Researcher: The target is an NlpE-like protein from Tenacibaculum: MKKITLLLLVFTALNCFSQNREGTIFYSSVDRTEETYNINIDIFELHGTEYIEVELFDEKEVKLSSNMATLRFKDKKFFLTYNNEESEVVIQNINLKLKNTNNDLEYPMVKVKLLDENYDVVDFSQRVFY

The starting design is a 66-residue minibinder: SEEERERDEVILAGILASLRVLRRRVRYYQERGLEGSPAYRYYDARFRIYAEAYIRLYYKIARYDQ

A model of the two together, with the target as the first chain:
Amino acid sequence: MKKITLLLLVFTALNCFSQNREGTIFYSSVDRTEETYNINIDIFELHGTEYIEVELFDEKEVKLSSNMATLRFKDKKFFLTYNNEESEVVIQNINLKLKNTNNDLEYPMVKVKLLDENYDVVDFSQRVFY
Amino acid sequence: SEEERERDEVILAGILASLRVLRRRVRYYQERGLEGSPAYRYYDARFRIYAEAYIRLYYKIARYDQ
Repeated sequence: MKKITLLLLVFTALNCFSQNREGTIFYSSVDRTEETYNINIDIFELHGTEYIEVELFDEKEVKLSSNMATLRFKDKKFFLTYNNEESEVVIQNINLKLKNTNNDLEYPMVKVKLLDENYDVVDFSQRVFY
Repeated sequence: SEEERERDEVILAGILASLRVLRRRVRYYQERGLEGSPAYRYYDARFRIYAEAYIRLYYKIARYDQ
């Protein structure tokens, strides 16, 4: 294989690896349907997390939509506020939905961010759908 | 703080519940000789990650008493 061709393959492979990332203090999974991205989140370390932001991008990394949940601890329980609705949650089993507005997207990407009180990113995960 | 301790104790209980589920999944594959399967490797790796998180948080909680 020519040196130029090998370099292009390595560059392409490195880009593929950089597009997907798993969290280090949480696990997430995403199930795509015609109507929604169903995001399951399992947080096993908080590190000051107070918000969870979910974002959808197209193949050119243009943000198509986003939403944010607020995580609060009170009365020995966790509560999550999402879409102006508060519910008690177990932080190892948080379920969020992000609207799927375009089923024709070829390589959409979902990013899940854990944010601290200053909205700084504590950790994140991302998944490209091929 | 007392609220921080209470929060960490709730998180610890949740991790423990997850570890019990993961141990059952790992054992399911071990009993059938399926330790080479991708599913076993996934559950075993996740078990180890959660076990480390449990240990770190356990000792953090213990330090509240010092």

How does it sit?

Modeller: Every structure and binding effect here is a computational prediction, not a measurement. On the binder's first helix, E3, E6, R7, V10 and I11 cover a largely hydrophobic patch around target L46, F73, F78 and I91, while I15 meets target F44. The second helix lies across target Y27, D42, F44 and E45. This design is our first reference.

Researcher: Binder Y42 and R46 both rest on target Y27, with Y42 hydrogen-bonding to it and R46 forming a salt bridge to target D42. Can a candidate with Y to N at position 42 and R to Y at position 46 out-bind the reference?

Modeller: No, it is predicted to fall far short. The binder shifts, N42 has no stable contact, and Y46 meets target F26 and the backbone of S28. Losing the original pairings probably hurts, though neither substitution can be blamed alone.

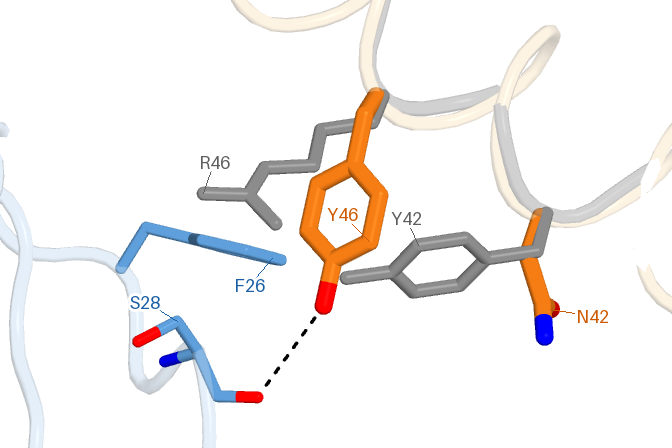
Y to N at position 42 and R to Y at position 46, with old side chains gray, new ones orange, and target F26 and S28 blue. Only one of the repeated predictions is pictured each time, with dashes for its possible hydrogen bonds; the text goes by what most predictions agree on, which may be fewer bonds.

Researcher: Binder V10 sits against target F73 and F78. What's the verdict on V to Y at position 10?

Modeller: Unfavourable, with much weaker predicted binding. Tyrosine reaches both rings, but the binder moves and its E3 leaves target F73. The larger side chain may fit poorly here.

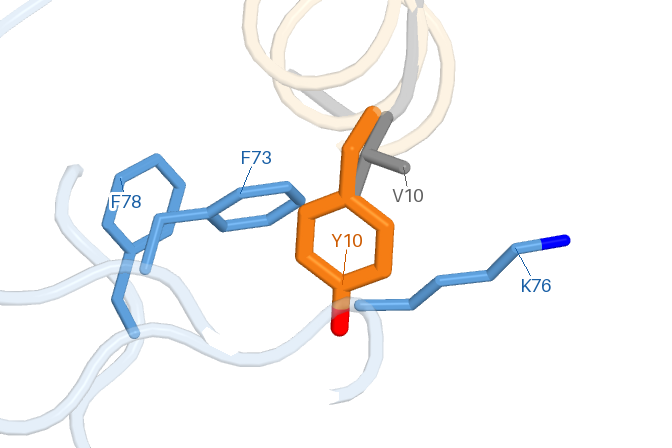
V to Y at position 10, with target F73, K76 and F78.

Researcher: Binder R7 contacts target L46, F73 and F78. Binder I11 contacts target L46, F78 and I91, with a backbone hydrogen bond to Q92. Does combining R to M at position 7 with I to V at position 11 lose or gain affinity?

Modeller: It loses a great deal of predicted affinity. No reliable placement emerges, so I can only suggest that smaller side chains underfill this patch.

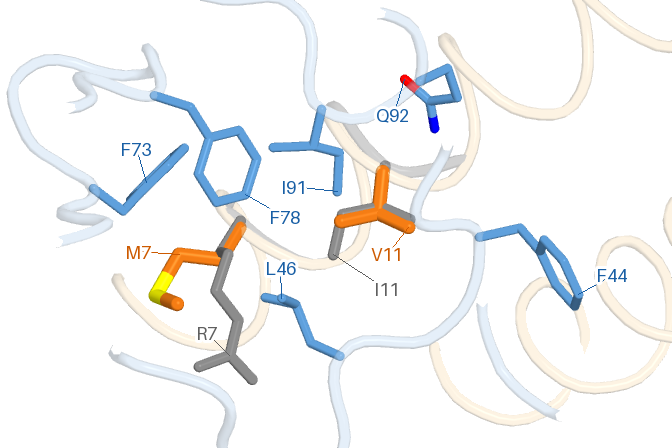
R to M at position 7 and I to V at position 11, overlaid on the earlier pose beside target L46, F73, F78 and I91.

Researcher: Binder I15 and I49 both touch target F44. With I to Q at positions 15 and 49, would binding suffer?

Modeller: No, predicted binding improves, and this becomes the reference. In a shifted pose, Q15 hydrogen-bonds to the backbone of target F44, while Q49 still lies against that residue. The added bond plausibly helps, although the substitutions come together.

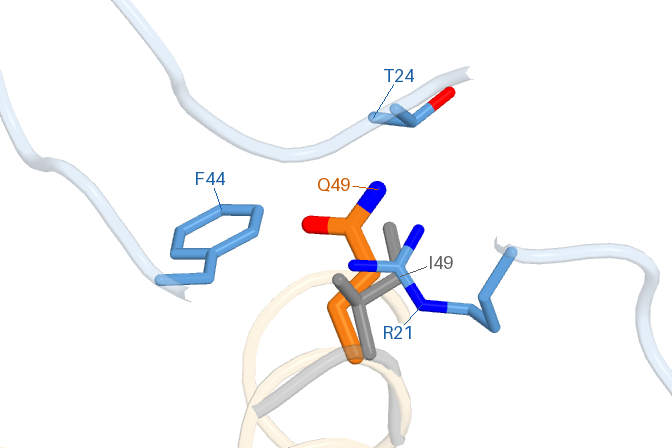
I to Q at position 49, with target R21, T24 and F44.

Researcher: Binder L16 and F47 have no consistent target contact. Can L to F at position 16 with F to V at position 47 beat the reference?

Modeller: No, its computed binding falls short. The pose changes, but neither new residue engages the target, so contacts don't explain the loss.

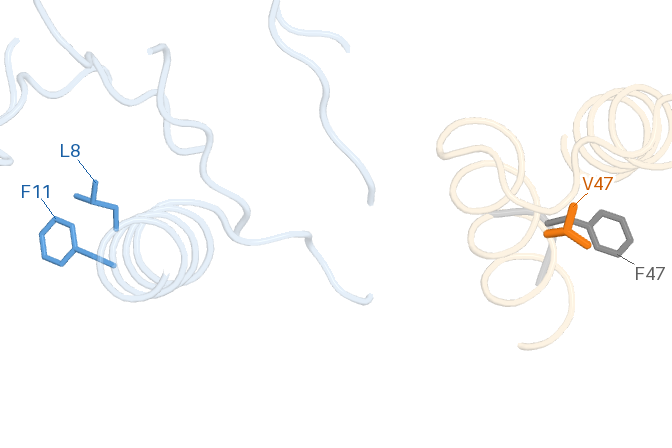
F to V at position 47, with target L8 and F11.

Researcher: Binder R23 has no regular target partner, and Q49 rests on target F44. What's the verdict on R to K at position 23 with Q to L at position 49?

Modeller: Unfavourable, with weaker modelled binding. The binder repositions, with K23 unengaged and L49 still on target F44. Position 49 may prefer a polar tip, but its effect isn't isolated.

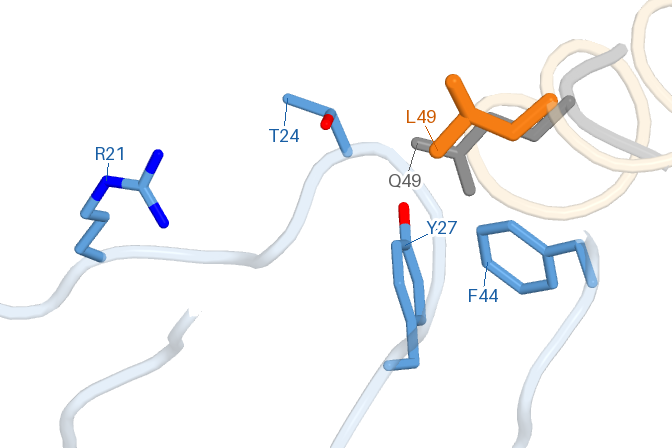
Q to L at position 49, with target R21, T24, Y27 and F44.

Researcher: Binder Y54 makes no lasting target contact. Does Y to M at position 54 lose or gain affinity?

Modeller: It loses predicted affinity. Methionine finds no partner either, the pose moves, and binder R7 leaves target L46, suggesting an indirect effect.

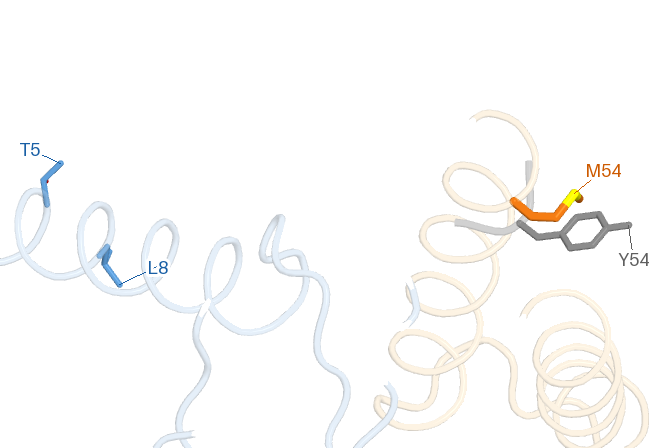
Y to M at position 54, with target T5 and L8.

Researcher: Binder E52 lies against target R21, while binder Y59 has no stable contact. Would binding suffer with E to K at position 52 and Y to R at position 59?

Modeller: No, it is expected to hold about steady, and the reference stays. K52 only grazes target Q19, and R59 is unengaged. The contact with target R21 therefore seems dispensable.

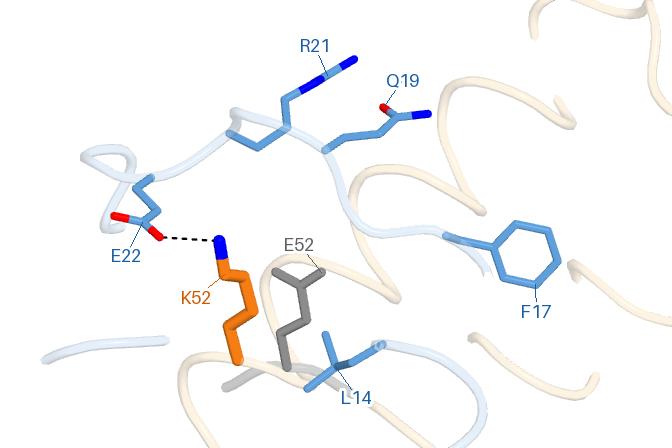
E to K at position 52, with target Q19, R21 and E22.

Researcher: Binder Y42 leans on target Y27. Can Y to L at position 42 out-bind the reference?

Modeller: No, it falls far short in the prediction. The pose changes and leucine hardly reaches target Y27, probably a poor replacement for contact between two aromatic rings.

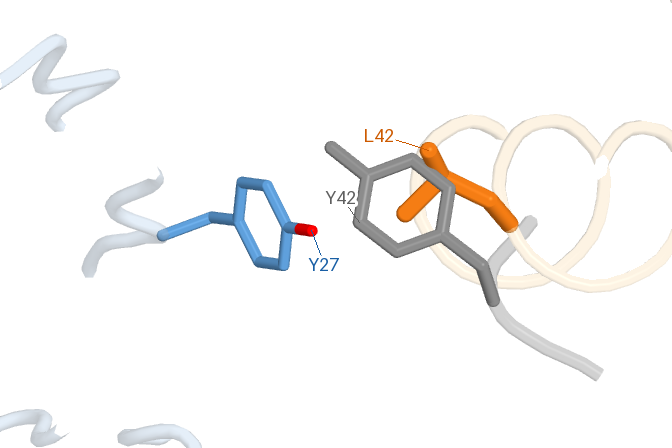
Y to L at position 42, with target Y27.

Researcher: Binder Y59 lacks a consistent target partner. What's the verdict on Y to M at position 59?

Modeller: Favourable: predicted binding improves, making this the reference. The pose shifts, but M59 has no stable target contact either, so the gain is unexplained.

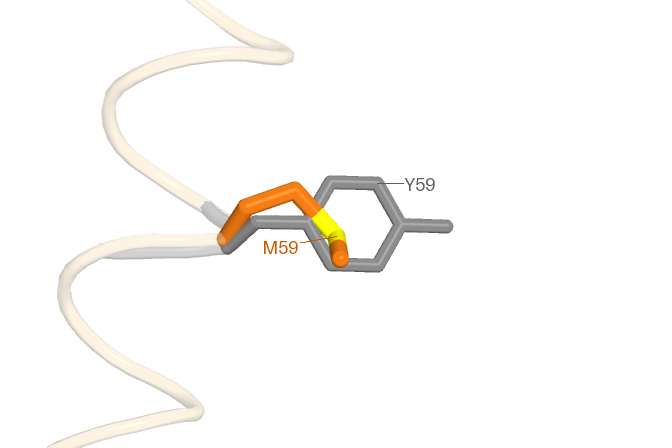
Y to M at position 59, with no target residue close enough to draw.

Researcher: Binder I11 sits among target L46, F78 and I91, and binder R46 meets target Y27 and D42. Does I to R at position 11 with R to L at position 46 lose or gain affinity?

Modeller: Computed affinity drops sharply, and the binder can't be placed reliably. Putting charge into a hydrophobic patch and removing a salt bridge could each contribute.

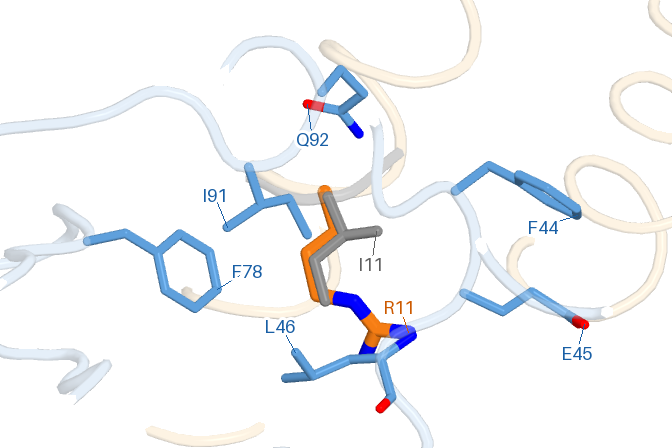
I to R at position 11, overlaid on the earlier pose beside target L46, F78 and I91.

Researcher: Binder G14 just brushes target Q92. With G to I at position 14, would binding suffer?

Modeller: Yes, predicted binding suffers badly, leaving the pose uncertain. Glycine has no side chain, so a bulky, branched replacement may prevent the helix from approaching closely.

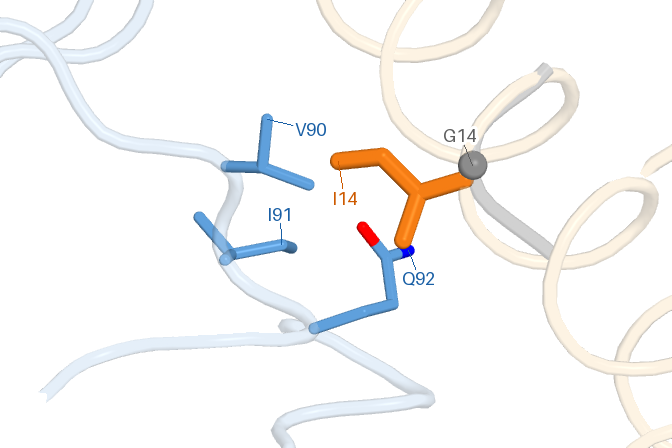
G to I at position 14, overlaid on the earlier pose beside target V90, I91 and Q92.

Researcher: Binder Y29 has no persistent target contact. Can Y to F at position 29 beat the reference?

Modeller: No, modelled binding is far weaker. F29 stays unengaged, while a shift brings binder R23 onto target L9 and binder I55 onto target V10 and L14. These contacts don't explain why removing a hydroxyl costs so much.

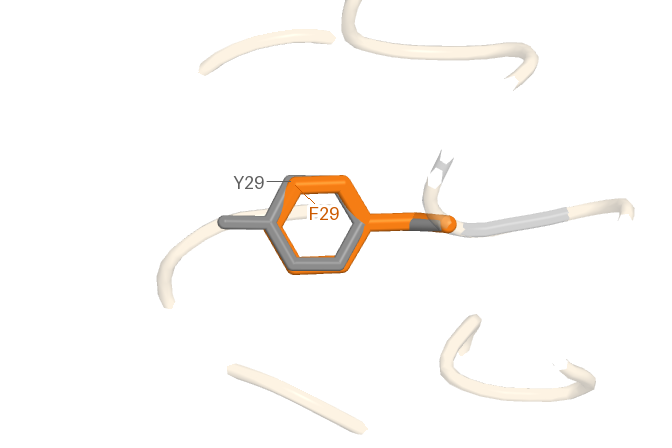
Y to F at position 29, with no target residue close enough to draw.

Researcher: Binder E6 touches target F73 and K76, and binder R7 spans target L46, F73 and F78. What's the verdict on E to L at position 6 with R to Y at position 7?

Modeller: Unfavourable, with much weaker binding expected. Y7 keeps arginine's partners, but L6 retains only target K76. Losing the contact with target F73, or the two charges, may matter.

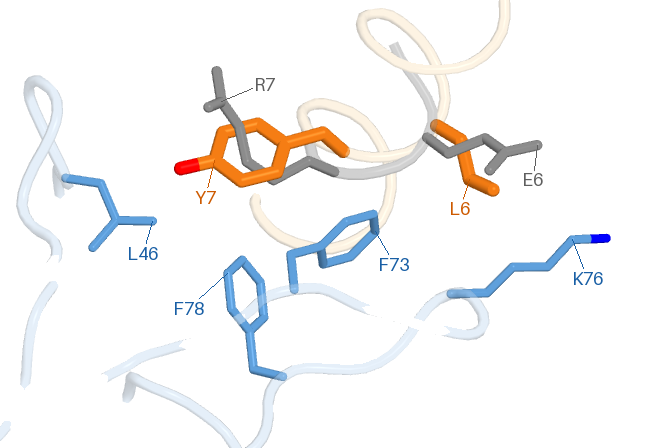
E to L at position 6 and R to Y at position 7, with target L46, F73, K76 and F78.

Researcher: Binder G14 skims target Q92, while binder Q49 touches target F44 and now hydrogen-bonds to Y27. Does G to A at position 14 with Q to L at position 49 lose or gain affinity?

Modeller: It loses heavily in predicted affinity. A14 still skims target Q92, but binder I11 loses its backbone hydrogen bond there. L49 touches target Y27 and F44 without a hydrogen bond. Either lost bond could contribute.

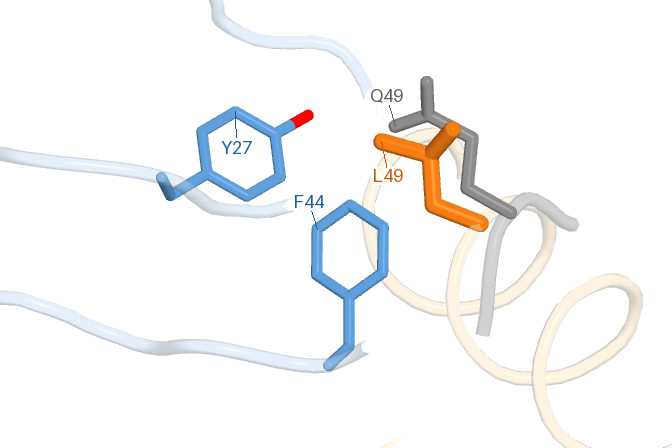
Q to L at position 49, with target Y27 and F44.

Researcher: Binder Q15 hydrogen-bonds to the backbone of target F44. Would binding suffer with Q to E at position 15?

Modeller: Yes, severely, according to the prediction. E15 scarcely reaches target F44 and Q92, and as the pose shifts, binder I11, R46 and Y50 lose packing against target I91, Y27 and D42, respectively. Glutamine's amide can donate a hydrogen bond and charged glutamate cannot, which likely explains the difference.

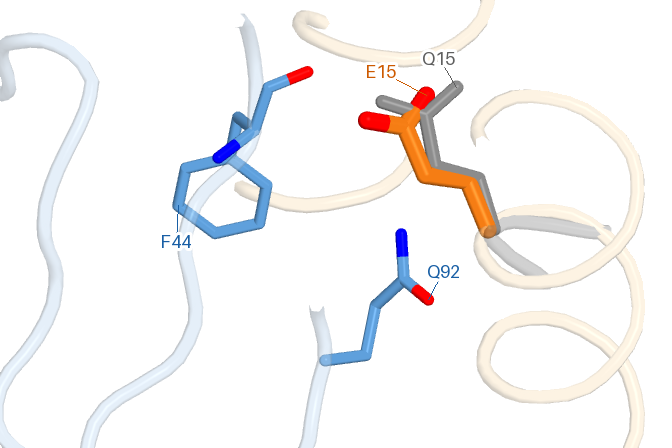
Q to E at position 15, with target F44 and Q92.

Researcher: Which design is best overall?

Modeller: The one carrying I to Q at positions 15 and 49 and Y to M at position 59. It has a confidently modelled interface and far better predicted binding than the start: SEEERERDEVILAGQLASLRVLRRRVRYYQERGLEGSPAYRYYDARFRQYAEAYIRLYMKIARYDQ

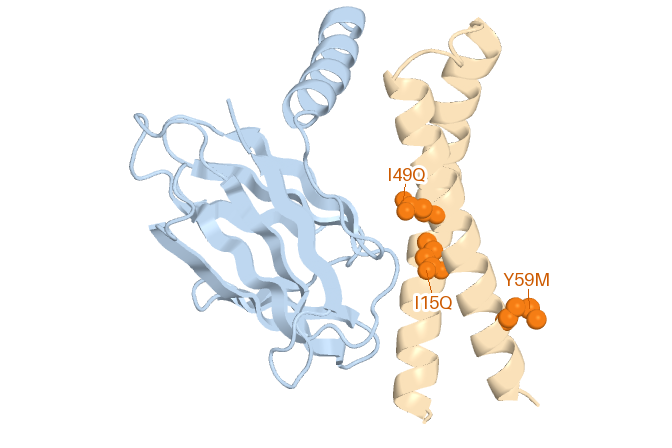
The final complex, with the target pale blue, the binder pale orange, and side chains that differ from the start as orange spheres.

Researcher: What does this target want from a binder?

Modeller: On the first helix, the predictions favour aliphatic V10 and I11, alongside the long, charged E6 and R7, over the target's patch around F73 and F78. They also favour glycine at 14 and a neutral amide at 15 for the backbone of target F44.

On the second helix, they favour side chains that both pack and make polar bonds: R46 and Y50 for target D42, and Q49 for target Y27 and F44. Binder A53 and R56 meet target E45, though they and Y50 are never varied. Tyrosine fares better than leucine at 42, despite not being a steady contact in the final pose.

The predictions argue against bulk at binder positions 10 and 14, an acid at 15, and probably charge at 11 or leucine at 49. Positions without target contacts need care too: they favour keeping Y29 and Y54, and methionine at 59.